Mutating a minibinder against Helicobacter carbonic anhydrase

Target, carbonic anhydrase from Helicobacter: MKAFLGALEFQENEYEELKELYESLKTKQKPHTLFISCVDSRVVPNLITGTKPGELYVICNMGNVNPPKTSYKESLSTIASIEYAIAHVGVQNLIICGHSDCGACGSVHLIHDETTKAKTPYIANWIQFLEPVKEELKNHPQFSNHFAKRSWLTERLNARLQLNNLLSYDFIQEKASKNELKIFGWHYIIETGRIYNYNFESHFFEPIGETIKQRKSHENF

Starting binder: NKEEIAELVKEVLEEVEGMPFEDISDKIWKYVKKFIKKHGDKSNKKDFEDFFYEVLDIVLDKLEEE

Predicted complex (target, then binder):
């Protein structure tokens, strides 16, 4: 099995290069960023952020979902993990990252589908978190006629929804209002490597290079 | 107005032919951002988003005709 051989290779050959880093992390972690993304195998948080072990506190689930505070119990593990990262560990940044070709986003048409409920009841229950995305798509009927338009819009609407749901929590709002937590929404394009950052003024995902330019001219990152 | 929008669409179409959808959407975003800034209107966050979708729809329809 490849995973077993890979683990042996890591401990015998790769770990030595990381040894000093891991010794410094032996009894504590000090990540600077909470990174929330999908379980999709093509999304590798440390790779796309250029970060090393210990820098990211990572949470993953299908569709990078965070329920709003009114229904936090529907994904309690997710919300408890977020609270731990922010209130206890003390991360200074929160990034929620959607991605292209998202399986959960591609399934919005299956929300409340009876065959899906019968065959895959847990998935059927989970994708209901995207109900607001399904409803919002009704306001953009031109996008339903074109696969590329529909996929493009659905994935961005979901990323925006999940970001807005996080902002419904008092403990997140409090840290953000004190400038103790910076919050970002990302969208990652698997086939190009491009990352887009959500602009809270325009409500649009802009190329991350544009965000960096703007912030250097007004404030440091 | 219709004349300014038609000129914007023409400029976009000249640049985006043959591009994949993500590149087309990026170009439209830049043109719409510049257009709104140049015309100094009272447009807010919703007006930017709605205008972007309007331009995108027009551009994609014209590309499909060719």
């Amino acid at each position: 099995m490849k995973a077993f051989l890979g683990a042996l290779e890591f401990q015998e050959n790769e770990y030595e290069e990381l040894k000093e880093l891991y010794e410094s992390l032996k009894t504590k972690q000090k990540p600077h960023t909470l990174f929330i993304s999908c379980v999709d195998s093509r999304v590798v948080p440390n790779l796309i952020t250029g970060t090393k072990p210990g820098e990211l506190y990572v949470i993953c689930n299908m569709g990078n979902v965070n329920p709003p505070k009114t229904s936090y119990k529907e994904s309690l593990s997710t919300i408890a993990s977020i609270e731990y990262a922010i209130a206890h560990v003390g991360v200074q940044n929160l990034i929620i990252c959607g991605h292209s070709d998202c399986g959960a986003c591609g399934s919005v048409h299956l929300i409340h589908d009876e065959t899906t409920k019968a065959k895959t009841p847990y998935i059927a229950n989970w994708i209901q978190f995207l109900e607001p995305v399904k409803e919002e798509l009704k306001n953009h009927p031109q996008f339903s006629n074109h696969f590329a338009k529909r996929s493009w819009l659905t994935e961005r609407l979901n990323a925006r929804l999940q970001l807005n749901n996080l902002l419904s929590y008092d403990f997140i709002q409090e840290k953000a209002s004190k400038n103790e937590l910076k919050i970002f929404g990302w969208h990652y394009i698997i086939e190009t490597g491009r990352i887009y950052n959500y602009n809270f003024e325009s409500h649009f995902f802009e190329p991350i290079g544009e965000t960096i330019k703007q912030r250097k001219s007004h404030e440091n990152f | 107005n219709k004349e300014e929008i038609a000129e914007l669409v023409k400029e976009v179409l000249e640049e985006v032919e043959g591009m994949p959808f993500e590149d087309i959407s990026d170009k439209i975003w830049k043109y719409v951002k510049k257009f709104i800034k140049k015309h100094g209107d009272k447009s807010n966050k919703k007006d930017f988003e709605d205008f972007f979708y309007e331009v995108l729809d027009i551009v994609l329809d014209k590309l499909e005709e060719e």

All structures and binding changes here are a computer model's predictions, not measurements.

1. What is the expected affinity change for the binder's E49→D variant? Prediction: A decrease. The mutation shortens an acidic side chain in helix 3. Neither design has a reliable pose on the target, so contacts cannot explain the drop. The starting binder remains the reference, the best design so far.

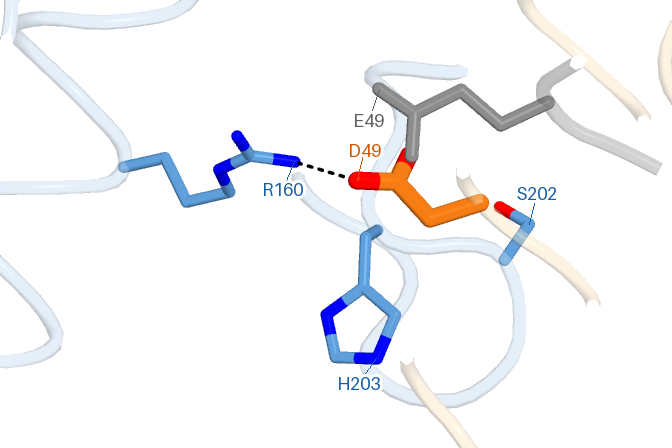
E49→D near target R160, S202 and H203, with the old side chain gray, the new one orange and target residues blue. Dashes in these pictures mark polar contacts in a single prediction; the text follows the consensus of the predictions, so the two can differ.

2. Does E49→L + E54→D + L56→F + L60→I strengthen binding to the target? Prediction: Yes, it strengthens binding. A defined pose appears, with L49 against target H203 and F204, F56 against target F143 and W152, and I60 against target H146 and K149. D54 makes no lasting contact. Nonpolar side chains along helix 3 plausibly suit this ring-rich surface, though no single mutation can be credited. This variant becomes the reference.

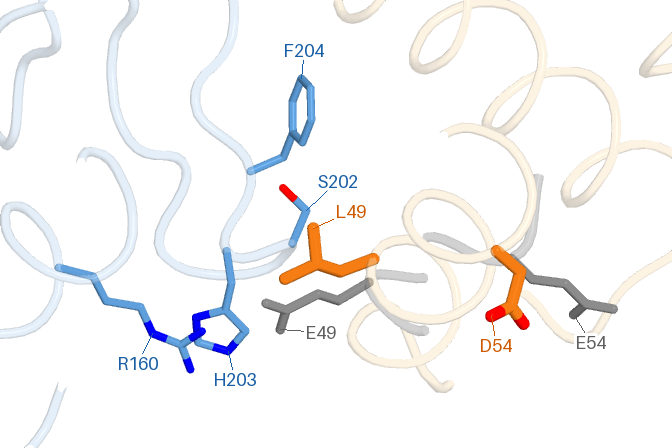
E49→L + E54→D, with target R160, S202, H203 and F204.

3. Does D57→A disrupt the binder's association with the target? Prediction: No, association is strongly promoted. Alanine keeps this helix 3 position's contact with target Q142 but gives up a salt bridge to target K149. Binder D54 gains a hydrogen bond to Q142, while binder K33 loses its salt bridge to target E210. Burying the aspartate's charge may have cost more than its pairing repaid. A57 is carried forward.

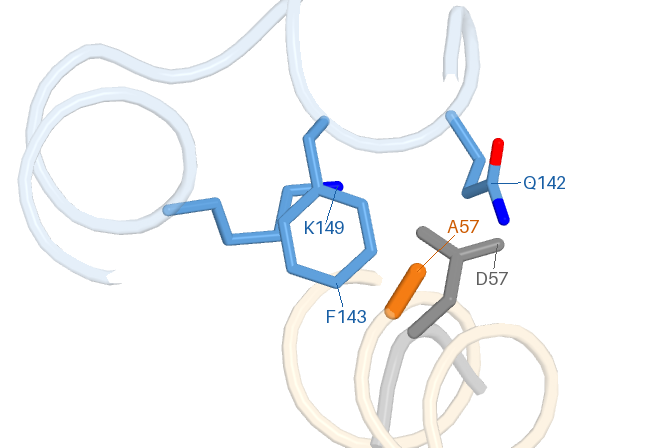
D57→A, with target Q142, F143 and K149.

4. What's F21→L + A57→N likely to do to binding? Prediction: Likely nothing. In helix 2, L21 keeps the phenylalanine's contacts with target A148 and W152 but not K149. N57 hydrogen-bonds to target Q142 and K149 and touches F143, while binder D54 loses its bond to Q142. Gains and losses may cancel, and the reference stands.

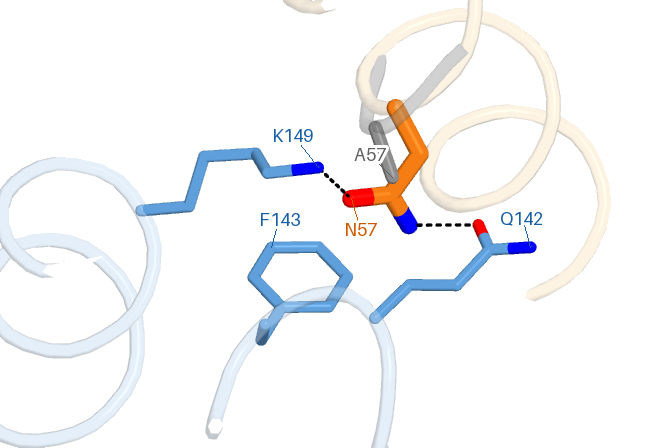
A57→N, with target Q142, F143 and K149.

5. Does K45→L + L49→A + Y53→F make the binder stick better to the target? Prediction: No, it makes binding worse. Loop residue 45 now only grazes target E201, and A49 keeps target F204 but loses H203. F53 adds target W152 and F204 to the tyrosine's contacts with H140, F143 and L153. That wider reach may not offset the smaller side chain at 49 or the missing tyrosine hydroxyl. None is kept.

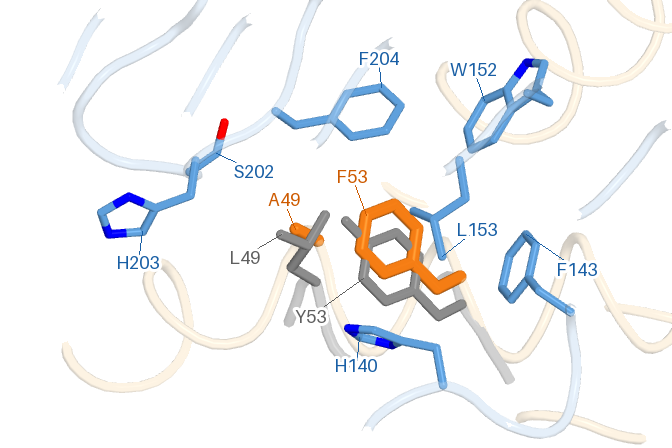
Y53→F + L49→A, with target H140, F143, W152, L153, H203 and F204.

6. What affinity change is expected for E22→V + W29→I + L49→S + D61→T? Prediction: A large decrease, with no dependable pose. In the reference, E22 hydrogen-bonds to target W152 and pairs with R156, D61 pairs with target K149, and W29 and L49 both rest on target F204. Removing charge pairs and nonpolar bulk together may be too much. The reference is unchanged.

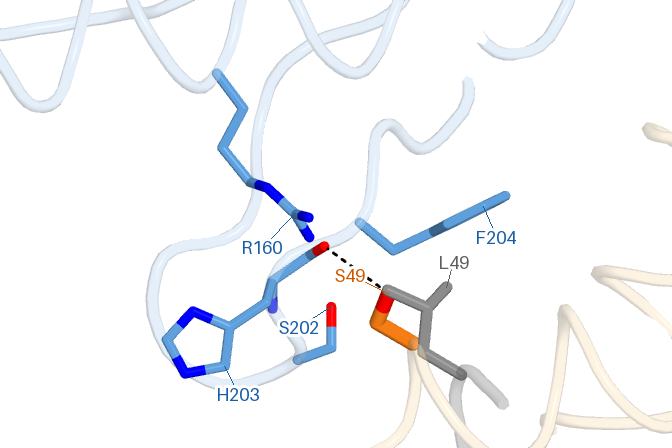
L49→S, with target R160, S202, H203 and F204.

7. Does E22→Y + K45→L + A57→G strengthen binding? Prediction: No, binding gets much weaker. The model cannot place this variant with confidence. Tyrosine cannot reproduce the glutamate's salt bridge to target R156 and may crowd the site, while glycine removes the methyl group facing target Q142 and could loosen helix 3. The variant is dropped.

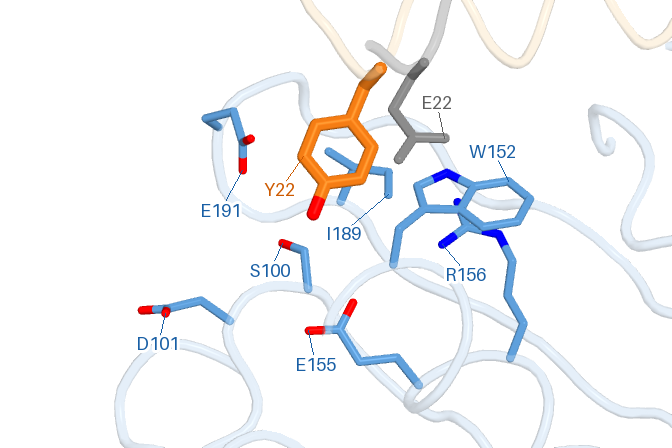
E22→Y, with target W152, E155, R156 and I189.

8. Does F21→L + E22→K + Y53→L + D61→S disrupt association? Prediction: Yes, association is severely disrupted, and no clear pose remains. L21 was tolerated in variant 4, which points toward the other mutations. K22 would bring a positive charge toward target R156, L53 removes the ring lying against target H140, F143 and L153, and S61 cannot form a salt bridge with target K149. The reference holds.

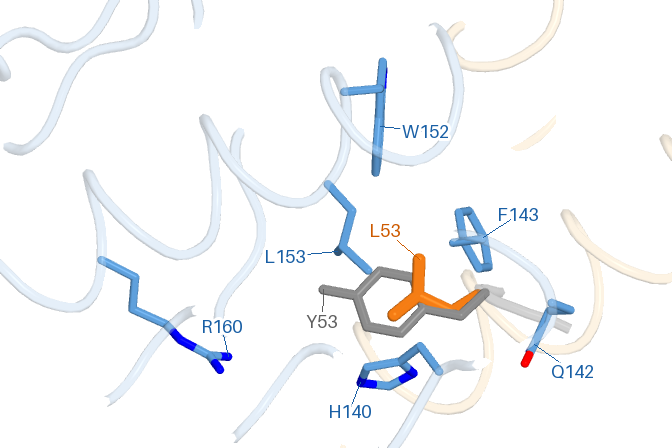
Y53→L, with target H140, F143, W152 and L153.

9. What's F52→W likely to do to binding? Prediction: Likely diminish it sharply. F52, in helix 3, nestles against target W152 and F204, and this mutation alone leaves no reliable pose. Tryptophan is also aromatic, so its larger ring is probably too bulky for the space. F52 stays.

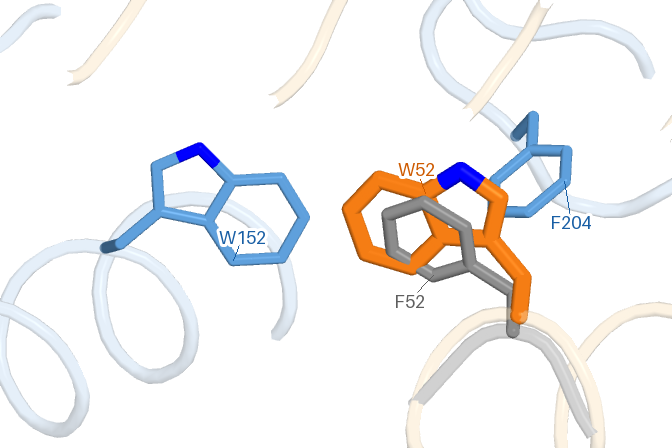
F52→W, with target W152 and F204.

10. Would D26→N + Y53→F + A57→V + E64→D help the binder stick? Prediction: No, it makes binding far worse. N26 trades a salt bridge to target R194 and a hydrogen bond to Y196 for contact with P207. F53 adds target W152, V57 adds target F143, and D64 still bonds to target H146. Binder D54 loses its bond to target Q142, perhaps because branched valine crowds that spot, but the cause is not isolated. Nothing is carried forward.

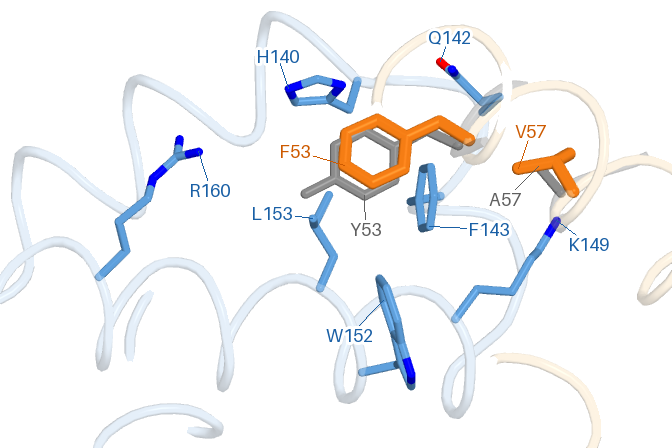
Y53→F + A57→V, with target H140, Q142, F143, W152 and L153.

11. What is the expected affinity change for W29→R + K45→G? Prediction: A decrease. In helix 2, R29 keeps the tryptophan's contact with target F204, loses S202 and forms a salt bridge with E210. G45 hardly reaches target E201, which the lysine touched. An exposed charge pair may not repay the lost packing and a floppier loop. The reference stays.

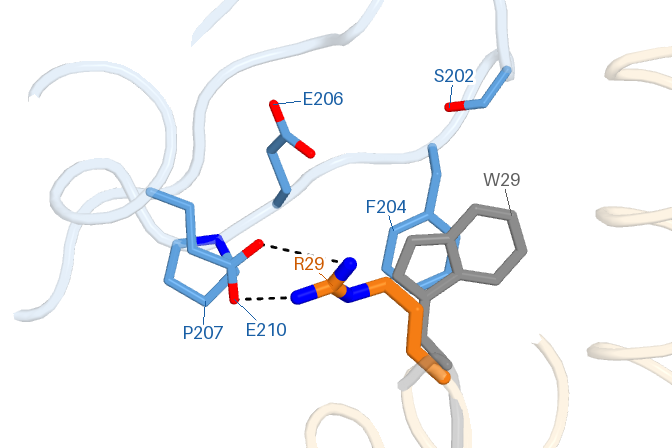
W29→R, with target S202, F204 and E210.

12. Does F52→I + E64→L strengthen binding? Prediction: No, binding gets far weaker, and the pose becomes uncertain. Isoleucine removes the ring that met target W152 and F204, and leucine cannot make the glutamate's hydrogen bond to target H146. Together with variant 9, this suggests a close fit for phenylalanine at 52, though L64 may share the blame. Both are discarded.

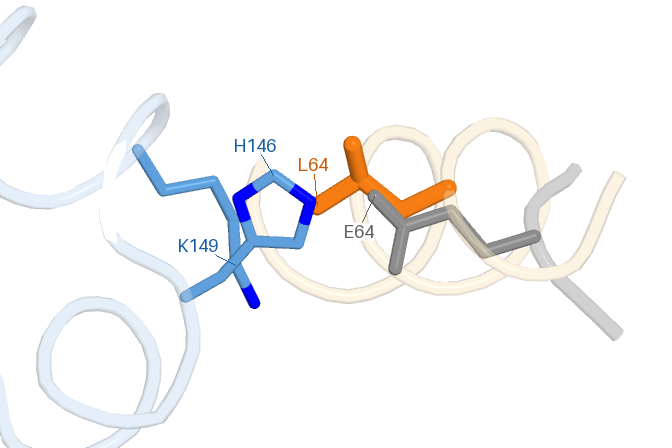
E64→L laid onto the earlier design's pose, with target H146 and K149.

13. Does I60→Q disrupt association? Prediction: Yes, association is badly disrupted. I60 lies against target H146 and K149, whereas Q60 touches only K149. A compact nonpolar side chain probably covers the histidine ring and lysine stem better than a flexible polar one. I60 is retained.

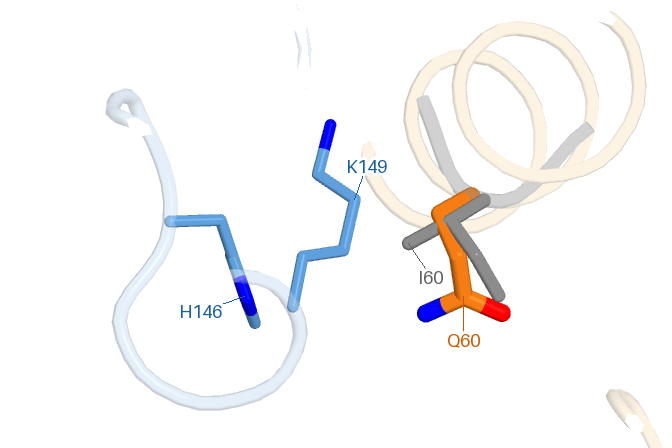
I60→Q, with target H146 and K149.

14. What's D23→N + L49→M + D54→E likely to do to binding? Prediction: Likely diminish it greatly. Though conservative, the mutations leave no trustworthy pose. They remove the charge pairing with target R194, put a more flexible chain by target H203 and F204, and lengthen the side chain bonded to target Q142. Their separate effects are unknown, and none is adopted.

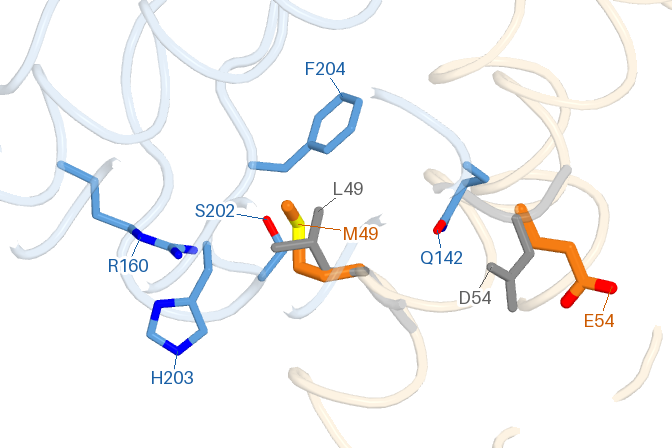
L49→M + D54→E, with target Q142, H203 and F204.

15. Does D23→F + D26→N make the binder stick better? Prediction: No, binding stays roughly where it was. Both helix 2 positions lose their salt bridges to target R194, but F23 now leans on that arginine. N26 leaves target Y196 for P207, and binder K45 pairs with target E201. These charges thus look replaceable, and N26 alone may not explain variant 10. The reference is kept.

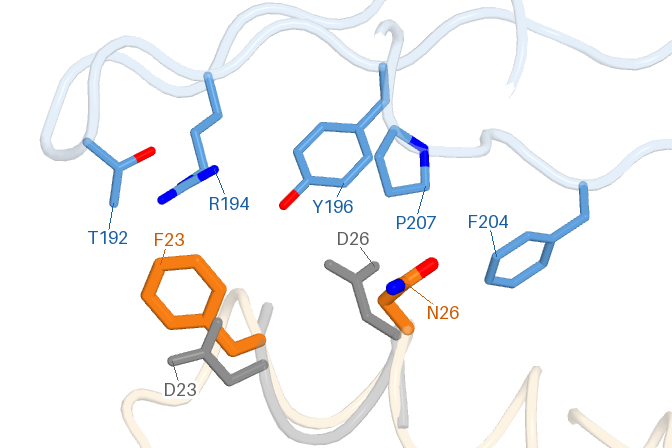
D23→F + D26→N, with target R194, Y196 and P207.

16. What affinity change is expected for F21→I + E64→D? Prediction: An increase. I21 keeps target A148 and W152 while losing K149, and D64 still touches target H146 without the glutamate's hydrogen bond. The backbone of binder A57 gains a hydrogen bond to K149. Smaller side chains may let the helices settle more snugly, though neither mutation is isolated. This is the new reference.

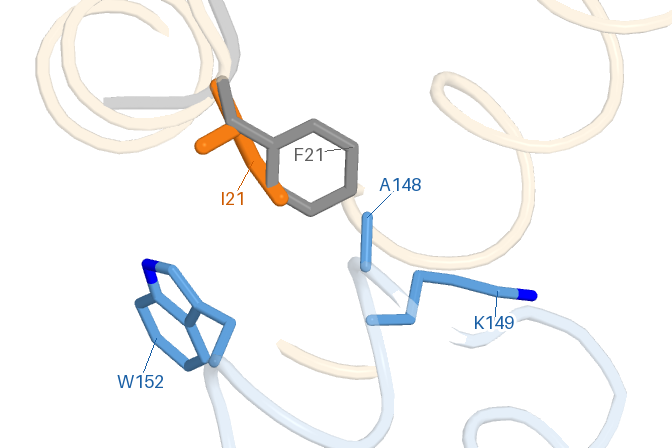
F21→I, with target A148, K149 and W152.

17. Does E22→N + F48→P + E66→Q strengthen binding? Prediction: Yes, it strengthens binding. N22 replaces the salt bridge to target R156 with hydrogen bonds to R156 and W152, and still touches I189. Binder S25 also gains a bond to W152. Positions 48 and 66 have no persistent target contact before or after, so the short amide at 22 is a plausible contributor, although proline could reshape helix 3. All three are carried forward.

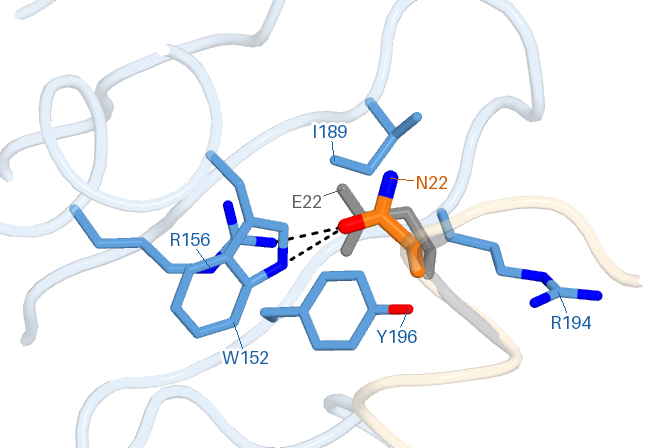
E22→N, with target W152, R156 and I189.

18. Does W29→Q + I36→V disrupt association? Prediction: No, association is essentially unaffected. Q29 keeps target F204, swaps S202 for E206 and hydrogen-bonds to the backbone of F205. Position 36 stays off the interface. Binder K33 gains a salt bridge to target E206, while binder S25 loses its bond to target W152. New polar contacts may make up for the lost ring, and the reference stands.

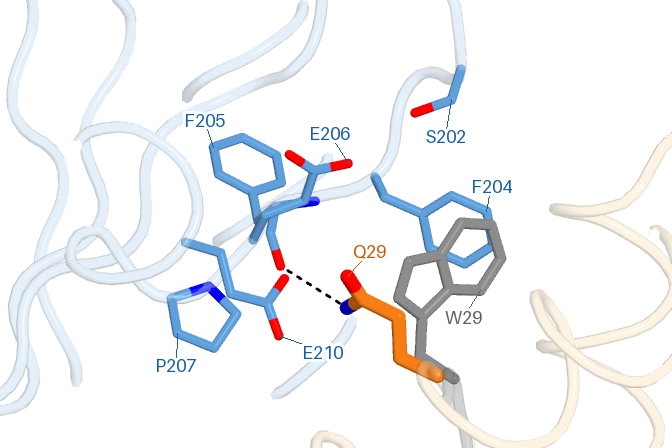
W29→Q, with target S202, F204, F205 and E206.

Variant 17 is the best overall, with a confidently modelled interface and predicted binding far above the start.

Final binder: NKEEIAELVKEVLEEVEGMPINDISDKIWKYVKKFIKKHGDKSNKKDPLDFFYDVFAIVIDKLDEQ

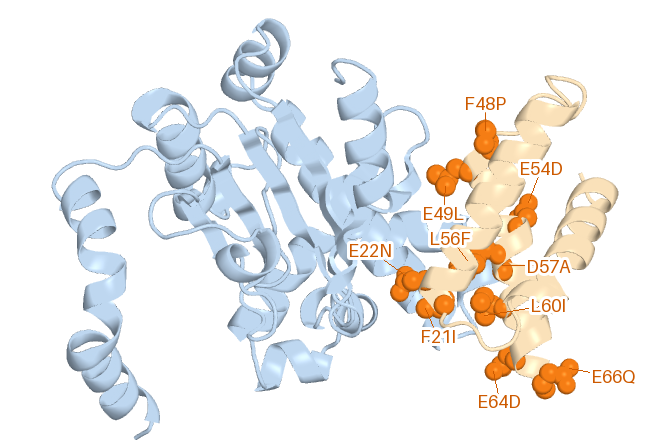
The final complex, with the target pale blue, the binder pale orange and side chains that differ from the start as orange spheres.

What does this target want from a binder? The predictions favor a nonpolar face on helix 3: F52, Y53 and F56 against the target's H140, F143, W152, L153 and F204, flanked by L49 at target H203 and I60 at target H146 and K149. They prefer alanine to aspartate at 57, even at the price of a salt bridge.

Around that face, the favored design places I21 on target A148 and W152, and uses short polar side chains: N22 and S25 bond to target W152, N22 also to target R156, and D54 to target Q142, while D61 pairs with target K149. Binder positions 23, 26 and 29 tolerate some substitution.

The clearest things to avoid, by these predictions, are tryptophan at 52, glutamine at 60 and a return to aspartate at 57. Shrinking L49, replacing Y53, or putting valine, tyrosine or lysine at 22 also looks risky, though those mutations appear only in combinations.